Q: What is the target, and what is its site like? The sequences are these.

Target: MKRYTEEERQVWEEKNRALYEYWLSIHPDKTTLPGRQHLDPMDIPALLPNIWLVDVVQDPLRFRFRLFGTAHYAAMDRDCTGMWIDEAFPDFTRSGFDQDYINIVETKLPSYRKGSASYHIPNYKTIERIMLPLAENGTDVDMILALTVYF

Starting binder: LYERMTKKELKLFKKWSKAFKRVLAFPSHDSEDASEEQKEDMKGPPNMMKLLEKVLKRKKELQ

Co-folded model of the target and the binder:
Amino acid sequence: MKRYTEEERQVWEEKNRALYEYWLSIHPDKTTLPGRQHLDPMDIPALLPNIWLVDVVQDPLRFRFRLFGTAHYAAMDRDCTGMWIDEAFPDFTRSGFDQDYINIVETKLPSYRKGSASYHIPNYKTIERIMLPLAENGTDVDMILALTVYF
Amino acid sequence: LYERMTKKELKLFKKWSKAFKRVLAFPSHDSEDASEEQKEDMKGPPNMMKLLEKVLKRKKELQ
């Protein structure tokens, strides 16, 4: 099911739009989410520096950084790869930043945001980012495919 | 994009793509022991950002 119309996406930052459209293109069918097995980095080489991946772990629901493209290291000053997000950013749960992640898992719908980068690093004023659900079994979200551009 | 890469550049992209796929293959539950070696693989060759910039610049100049 599409969350964002083509008209809505026309004002998005170019890489955000391209990844969303790639994610649409790799769906096995209208009711089945793509999984990590459908992701081919050779199809999206220009996007790879800005990609990041999140593990979705259940019982209890928790999120862990799996992968950061090289663009993120300049923005973040530290490497959070392999860290639980709530440990890397202690305000993750308290500030409600986890709500977008939880919503993606529960609704199986993408999340686009354009906003302030103040919670990351003060070197940048705004970001645009897309987060997209992946499900290896087509149904249960087990990974989030994300892309962020810093301004 | 690939048509503008040299043979050496394409080999580096393929190596990075293999590393990316290895990181994807680990189960979400059991990734702790492989993470440091995979982190190094995920960064790719030190010049990956410069390689992408160089290839993208060539595409822009052909317009």

A: The target is a PAS domain-containing protein from Rhodospirillales. Its site spans helices, strands and loops, mixing nonpolar residues such as P41, M42, P45 and L48 with charged ones such as D40, R64 and R66. The design is a 63-residue minibinder with two helices. All structures and binding effects here are predicted by computation rather than measured.

Q: What do F13->Y and F20->V do in the binder's first helix?

A: Together they are expected to hurt, so the start remains the baseline. Neither design can be placed reliably on the target, so contacts cannot explain the difference.

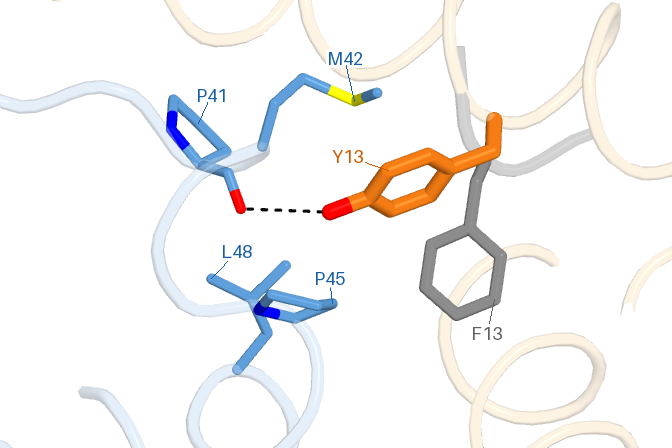
F13->Y is shown near target P41, M42, P45 and L48, with the old side chain gray, the new one orange and target residues blue. In every panel, a dashed line is a polar contact in that particular model; a bond that most other predictions lack is treated as absent in the text.

Q: What about L1->M at the N-terminus, with P46->K in the second helix?

A: This mutant is far superior by the score and becomes the baseline. The binder now has a well-defined placement, with M1 against target P45 and A46, while K46 makes no consistent contact. Removing a proline may steady the helix, but the two contributions cannot be separated.

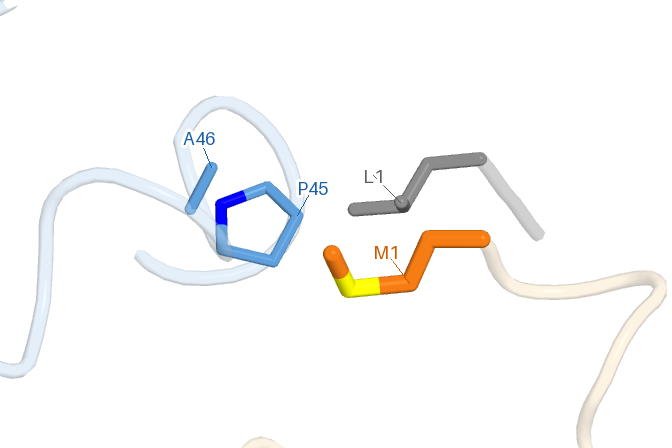
L1->M is shown with target P45 and A46.

Q: How do K21->S and M48->Y, one in each helix, fare?

A: They are predicted to be very damaging. Binder K21 and M48 both rest on target P41, and M48 also meets target L48. Serine hardly reaches P41, while tyrosine keeps the leucine contact but trades packing on P41 for a hydrogen bond to its backbone. Poorer nonpolar coverage of that proline may be the cost.

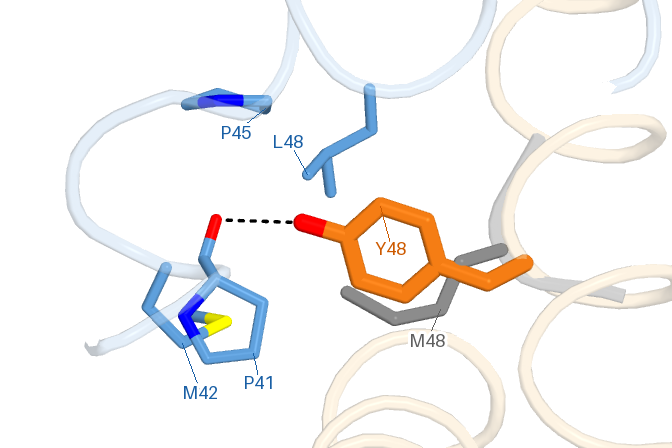
M48->Y is shown with target P41, M42, P45 and L48.

Q: And M48->V, with S31->T in the loop between the helices?

A: That pair is inferior by the score. Valine, shorter than methionine, loses target P41 and only grazes target L48. Threonine gives up serine's faint contact with target T81 and G82. Either loss could matter.

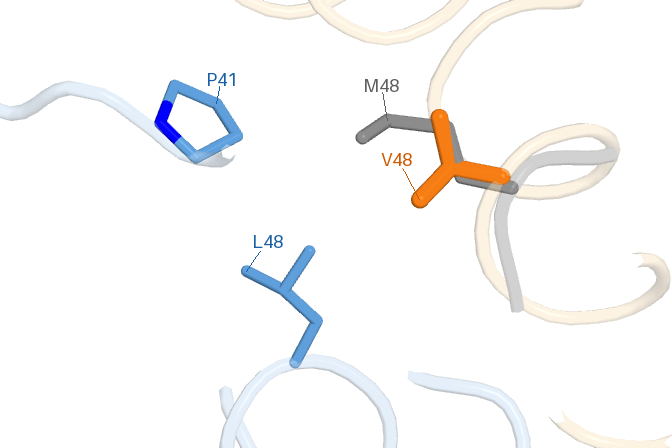
M48->V is shown with target P41 and L48.

Q: What does H29->Y do in that loop?

A: It is expected to help and is carried forward. The backbone hydrogen bond to target R64 remains, and tyrosine adds packing against target R66, T81 and G82. Binder S31 also gains hydrogen bonds to G82, although S28 loses its bonds to target D55 and R64. The larger ring may seat the loop better.

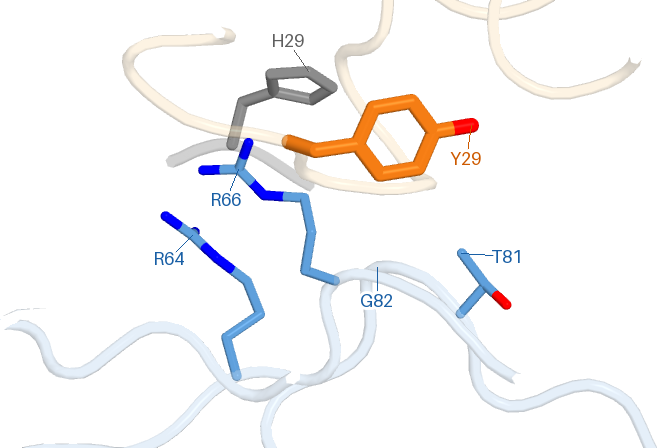
H29->Y is shown with target R64, R66, T81 and G82.

Q: How does K21->R compare?

A: It is predicted to be tolerated, with no real gain, so K21 stays. Lysine lies against target D40 and P41. Arginine keeps P41, forms a salt bridge with D40 and hydrogen-bonds to the backbone of target Q37. These polar bonds may do little more than replace bonds to water.

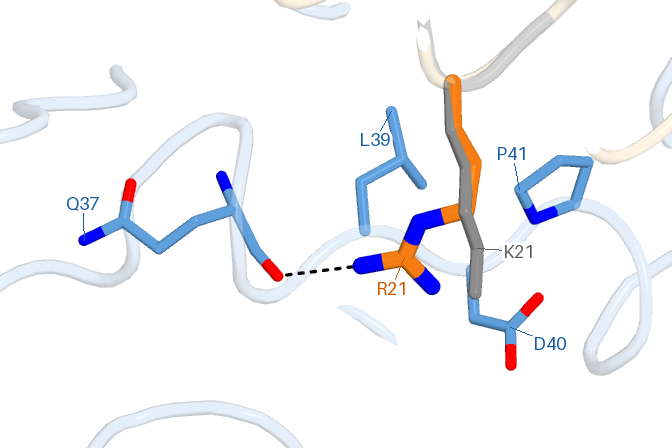
K21->R is shown with target Q37, L39, D40 and P41.

Q: What happens with F13->L and Y29->F?

A: They are expected to hurt badly. Binder F13 covers target M42 and P45, whereas leucine reaches only the methionine. F29 keeps target R66 and G82 but loses T81 and the backbone bond to R64. The binder's N-terminus loses contacts too, so the harm may come from either region.

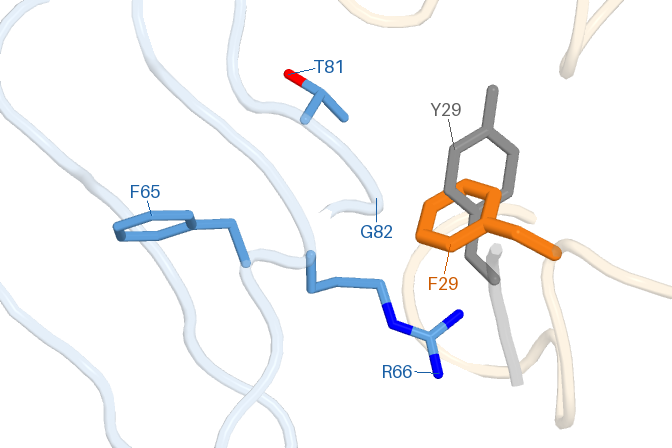
Y29->F is shown with target F65, R66, T81 and G82.

Q: And S17->W, in the first helix?

A: The score is essentially unchanged, and the baseline keeps serine. S17 touches target M42, while tryptophan also covers target D40 and P41 and hydrogen-bonds to D40. Binder M1, Y2 and K21 lose some packing, which may cancel the gain.

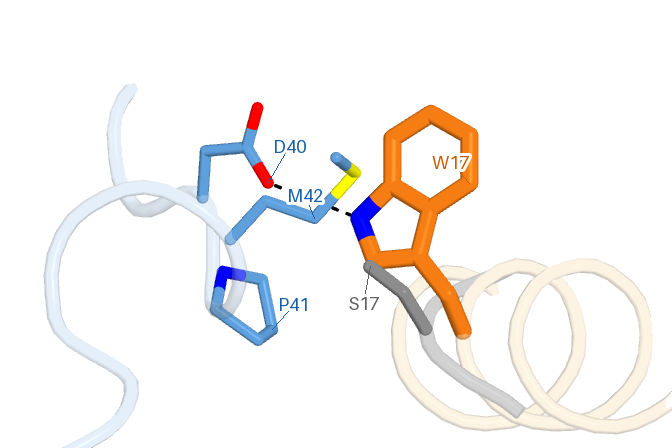
S17->W is shown with target D40, P41 and M42.

Q: What about F13->Y with F20->D?

A: This mutant is far inferior by the score and has no reliable placement. In the baseline, F13 sits on target M42 and P45, and F20 among target P41, L48 and L67. Burying a charged aspartate in that nonpolar patch is probably costly, though the tyrosine may contribute.

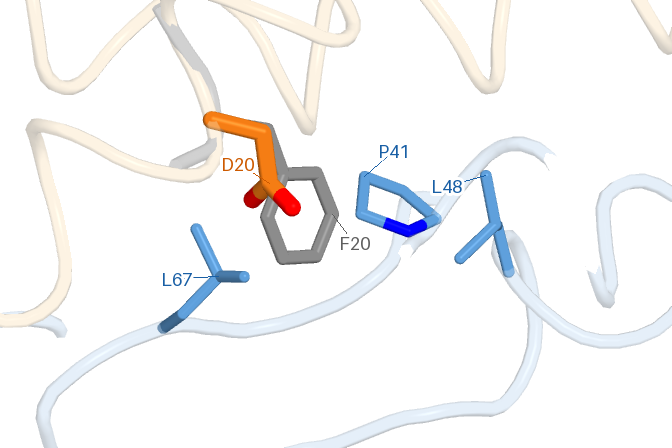
F20->D is shown laid onto the baseline's pose, with target P41, L48 and L67.

Q: How do L24->F, late in the first helix, and P27->L, in the loop, fare?

A: They are predicted to be severely damaging, leaving the binding arrangement uncertain. Binder L24 touches target L39 while its backbone hydrogen-bonds to target R36 and R66, and P27 only brushes R66. Extra bulk or the loss of proline's rigidity could disturb this turn.

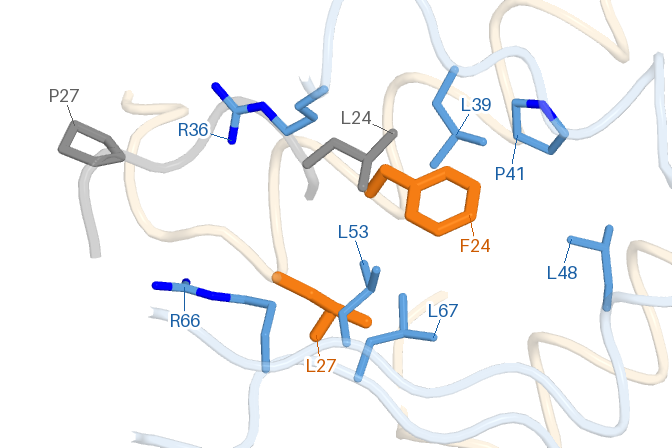
L24->F and P27->L are shown with target residues including R36, L39, L53 and R66.

Q: What does S31->D do?

A: It is predicted to be tolerated, about level with the baseline, and is not kept. Aspartate preserves the packing and the backbone-to-backbone bond with target G82 but loses serine's side-chain bond there, suggesting that this bond is dispensable.

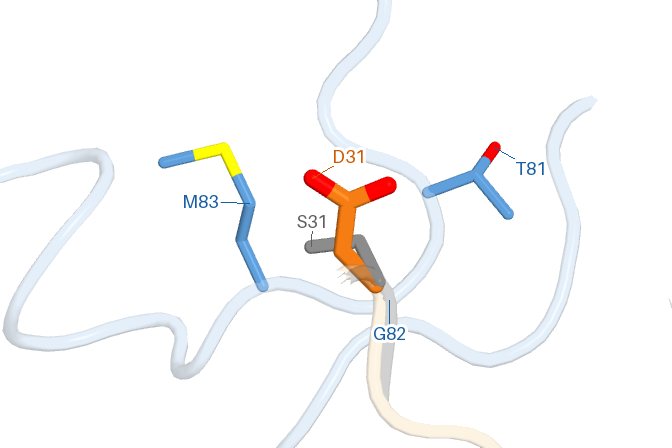
S31->D is shown with target T81, G82 and M83.

Q: And K21->H with L24->Y?

A: These mutations are expected to hurt greatly. No dependable arrangement remains to support the contacts of K21 with target D40 and P41, or of L24 with target R36, L39 and R66. An aromatic ring may suit position 24 poorly, but the histidine could share the blame.

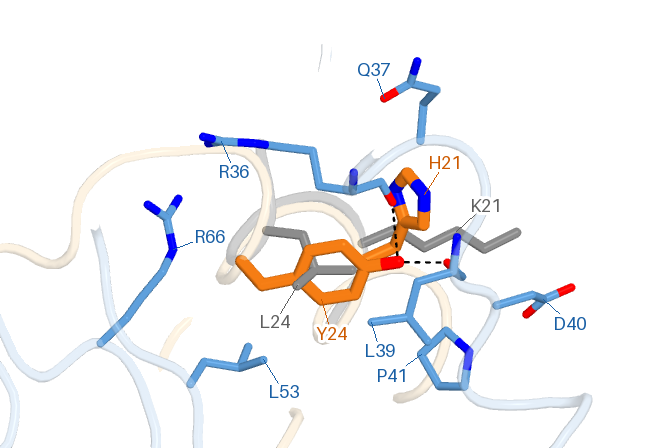
L24->Y and K21->H are shown with target residues including R36, L39, D40, P41 and R66.

Q: What does F13->V do on its own?

A: It is predicted to be very damaging, and the binder can no longer be positioned with confidence. Phenylalanine spans target M42 and P45, and valine is probably too short to cover both. Its branched side chain also tends to suit helices less well.

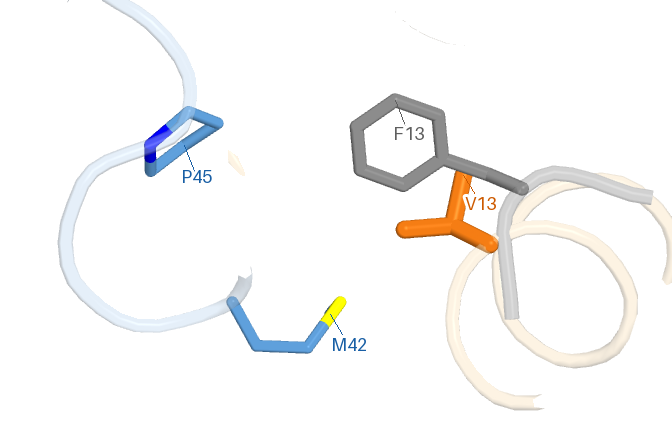
F13->V is shown with target M42 and P45.

Q: What about S31->P, with L52->A in the second helix?

A: The pair is predicted to be advantageous and joins the baseline. Proline stays against target G82 without serine's hydrogen bonds. Position 52 moves from target P45 and L48 to P49, and binder K46 gains hydrogen bonds to target T81 and the F68 backbone. A stiffer loop or a smaller side chain may let the helix settle better.

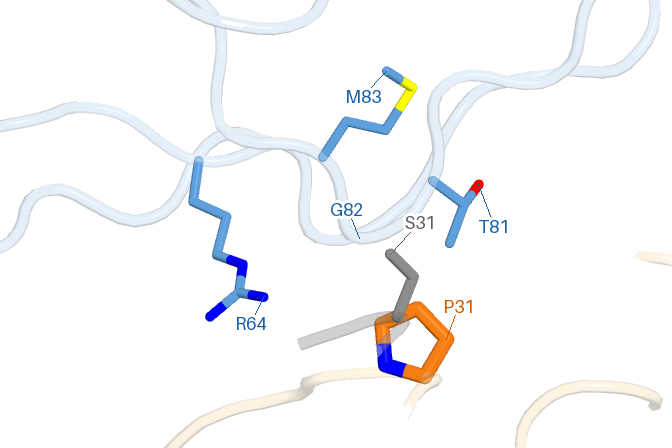
S31->P is shown with target R64, T81, G82 and M83.

Q: How do M1->F and A52->F compare?

A: This mutant is inferior by the score. F1 keeps target P45 but loses methionine's contact with target A46, while position 52 leaves target P49 for P45 and A46. Two rings aimed at the same proline may crowd each other, and binder Y2 loses its own contact there.

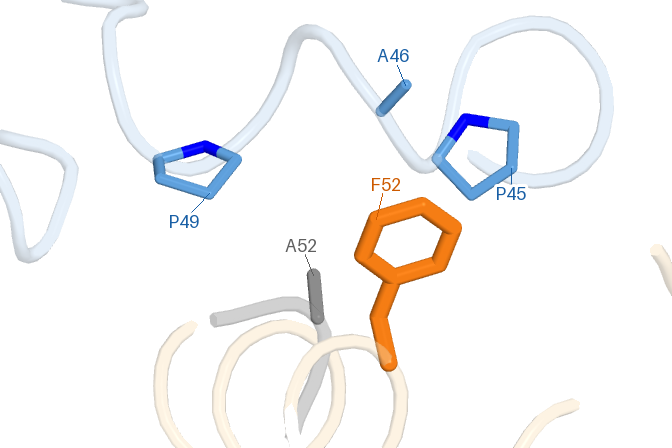
A52->F is shown with target P45, A46 and P49.

Q: And L24->F with M48->L?

A: Together they are expected to hurt badly. F24 retains leucine's backbone bonds and its contact with target L39, and adds packing against target R36, L53 and M143. However, the new leucine at binder position 48 misses target P41, and binder K46 loses its bonds to target F68 and T81. The ring may gain its contacts by shifting the rest of the binder, or the loss of methionine may be responsible.

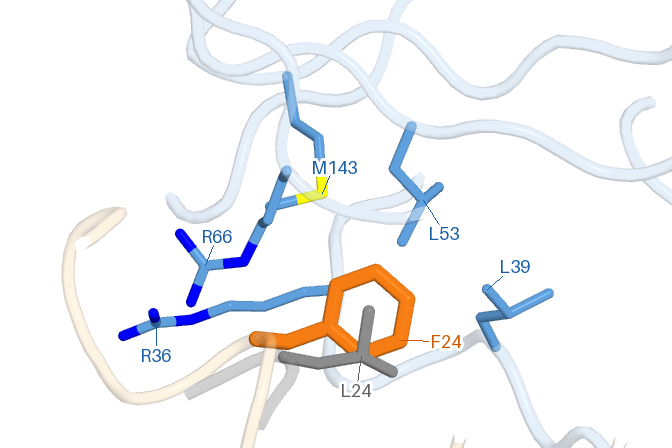
L24->F is shown with target R36, L39, L53, R66 and M143.

Q: What happens with R4->Y, near the N-terminus, and A52->S?

A: The mutant is superior by the score, and both mutations are kept. Serine stays against target P49 and adds a hydrogen bond to the backbone of target P45. Neither residue at position 4 touches the target consistently. The new bond is a plausible reason for the gain, but an indirect effect of the tyrosine is possible.

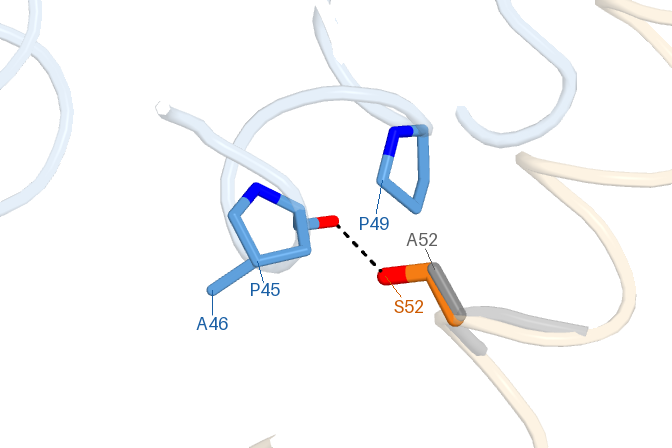
A52->S is shown with target P45, A46 and P49.

Q: What about M1->L, with M42->Q in the binder's second helix?

A: They are predicted to be damaging, so the baseline stands. Leucine meets target P45 and A46 as methionine does. Binder M42 rests on target T81, whereas glutamine only skims target R66, L67 and T81, and binder K46 loses its bonds to target F68 and T81. This hints at a looser second helix, though neither mutation is tested alone against this baseline.

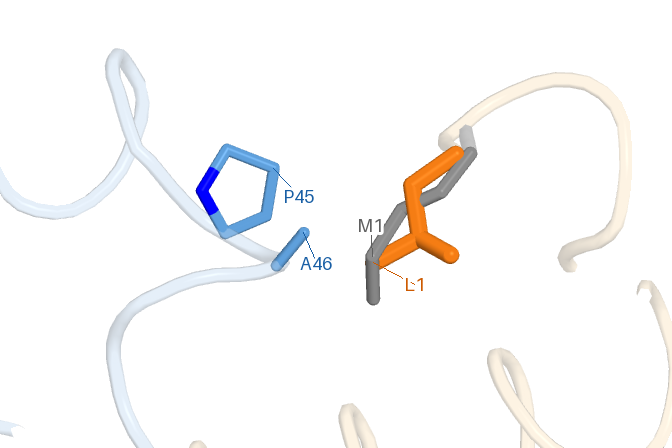
M1->L is shown with target P45 and A46.

Q: Which design is best overall?

A: It is the one carrying L1->M, R4->Y, H29->Y, S31->P, P46->K and L52->S. It is far superior to the start by the score, and its interface is predicted with confidence.

Final binder: MYEYMTKKELKLFKKWSKAFKRVLAFPSYDPEDASEEQKEDMKGPKNMMKLSEKVLKRKKELQ

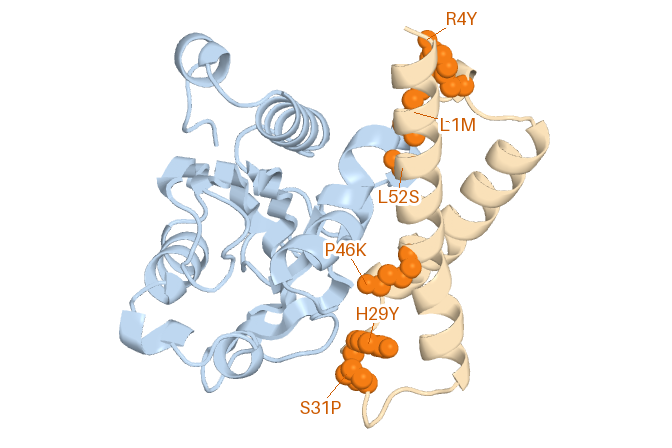
The final complex is shown with the target pale blue, the binder pale orange and the side chains that differ from the start as orange spheres.

Q: What does this target want from a binder?

A: The predictions favor nonpolar cover over target P41, M42, P45, L48 and L67, supplied by phenylalanines at binder positions 13 and 20 and methionines at 48 and 49. Of these, F13 has the most direct support. Binder M1 and Y2 extend the cover around target P45, and binder L24 meets target L39 while its backbone bonds to target R36 and R66.

Around that core, they favor tyrosine at 29 and proline at 31 beside target T81 and G82, and a small residue such as serine at 52. In the final model, binder K21, D30 and K46 pair with the opposite charges of target D40, R64 and D79, respectively.

They disfavor smaller side chains at 13 and 20, aromatic rings at 24 and 52, and replacing the binder's methionines at 42 and 48, although most of that evidence comes from paired mutations. Extra local contacts, as with tryptophan at 17 or arginine at 21, do not by themselves improve predicted binding.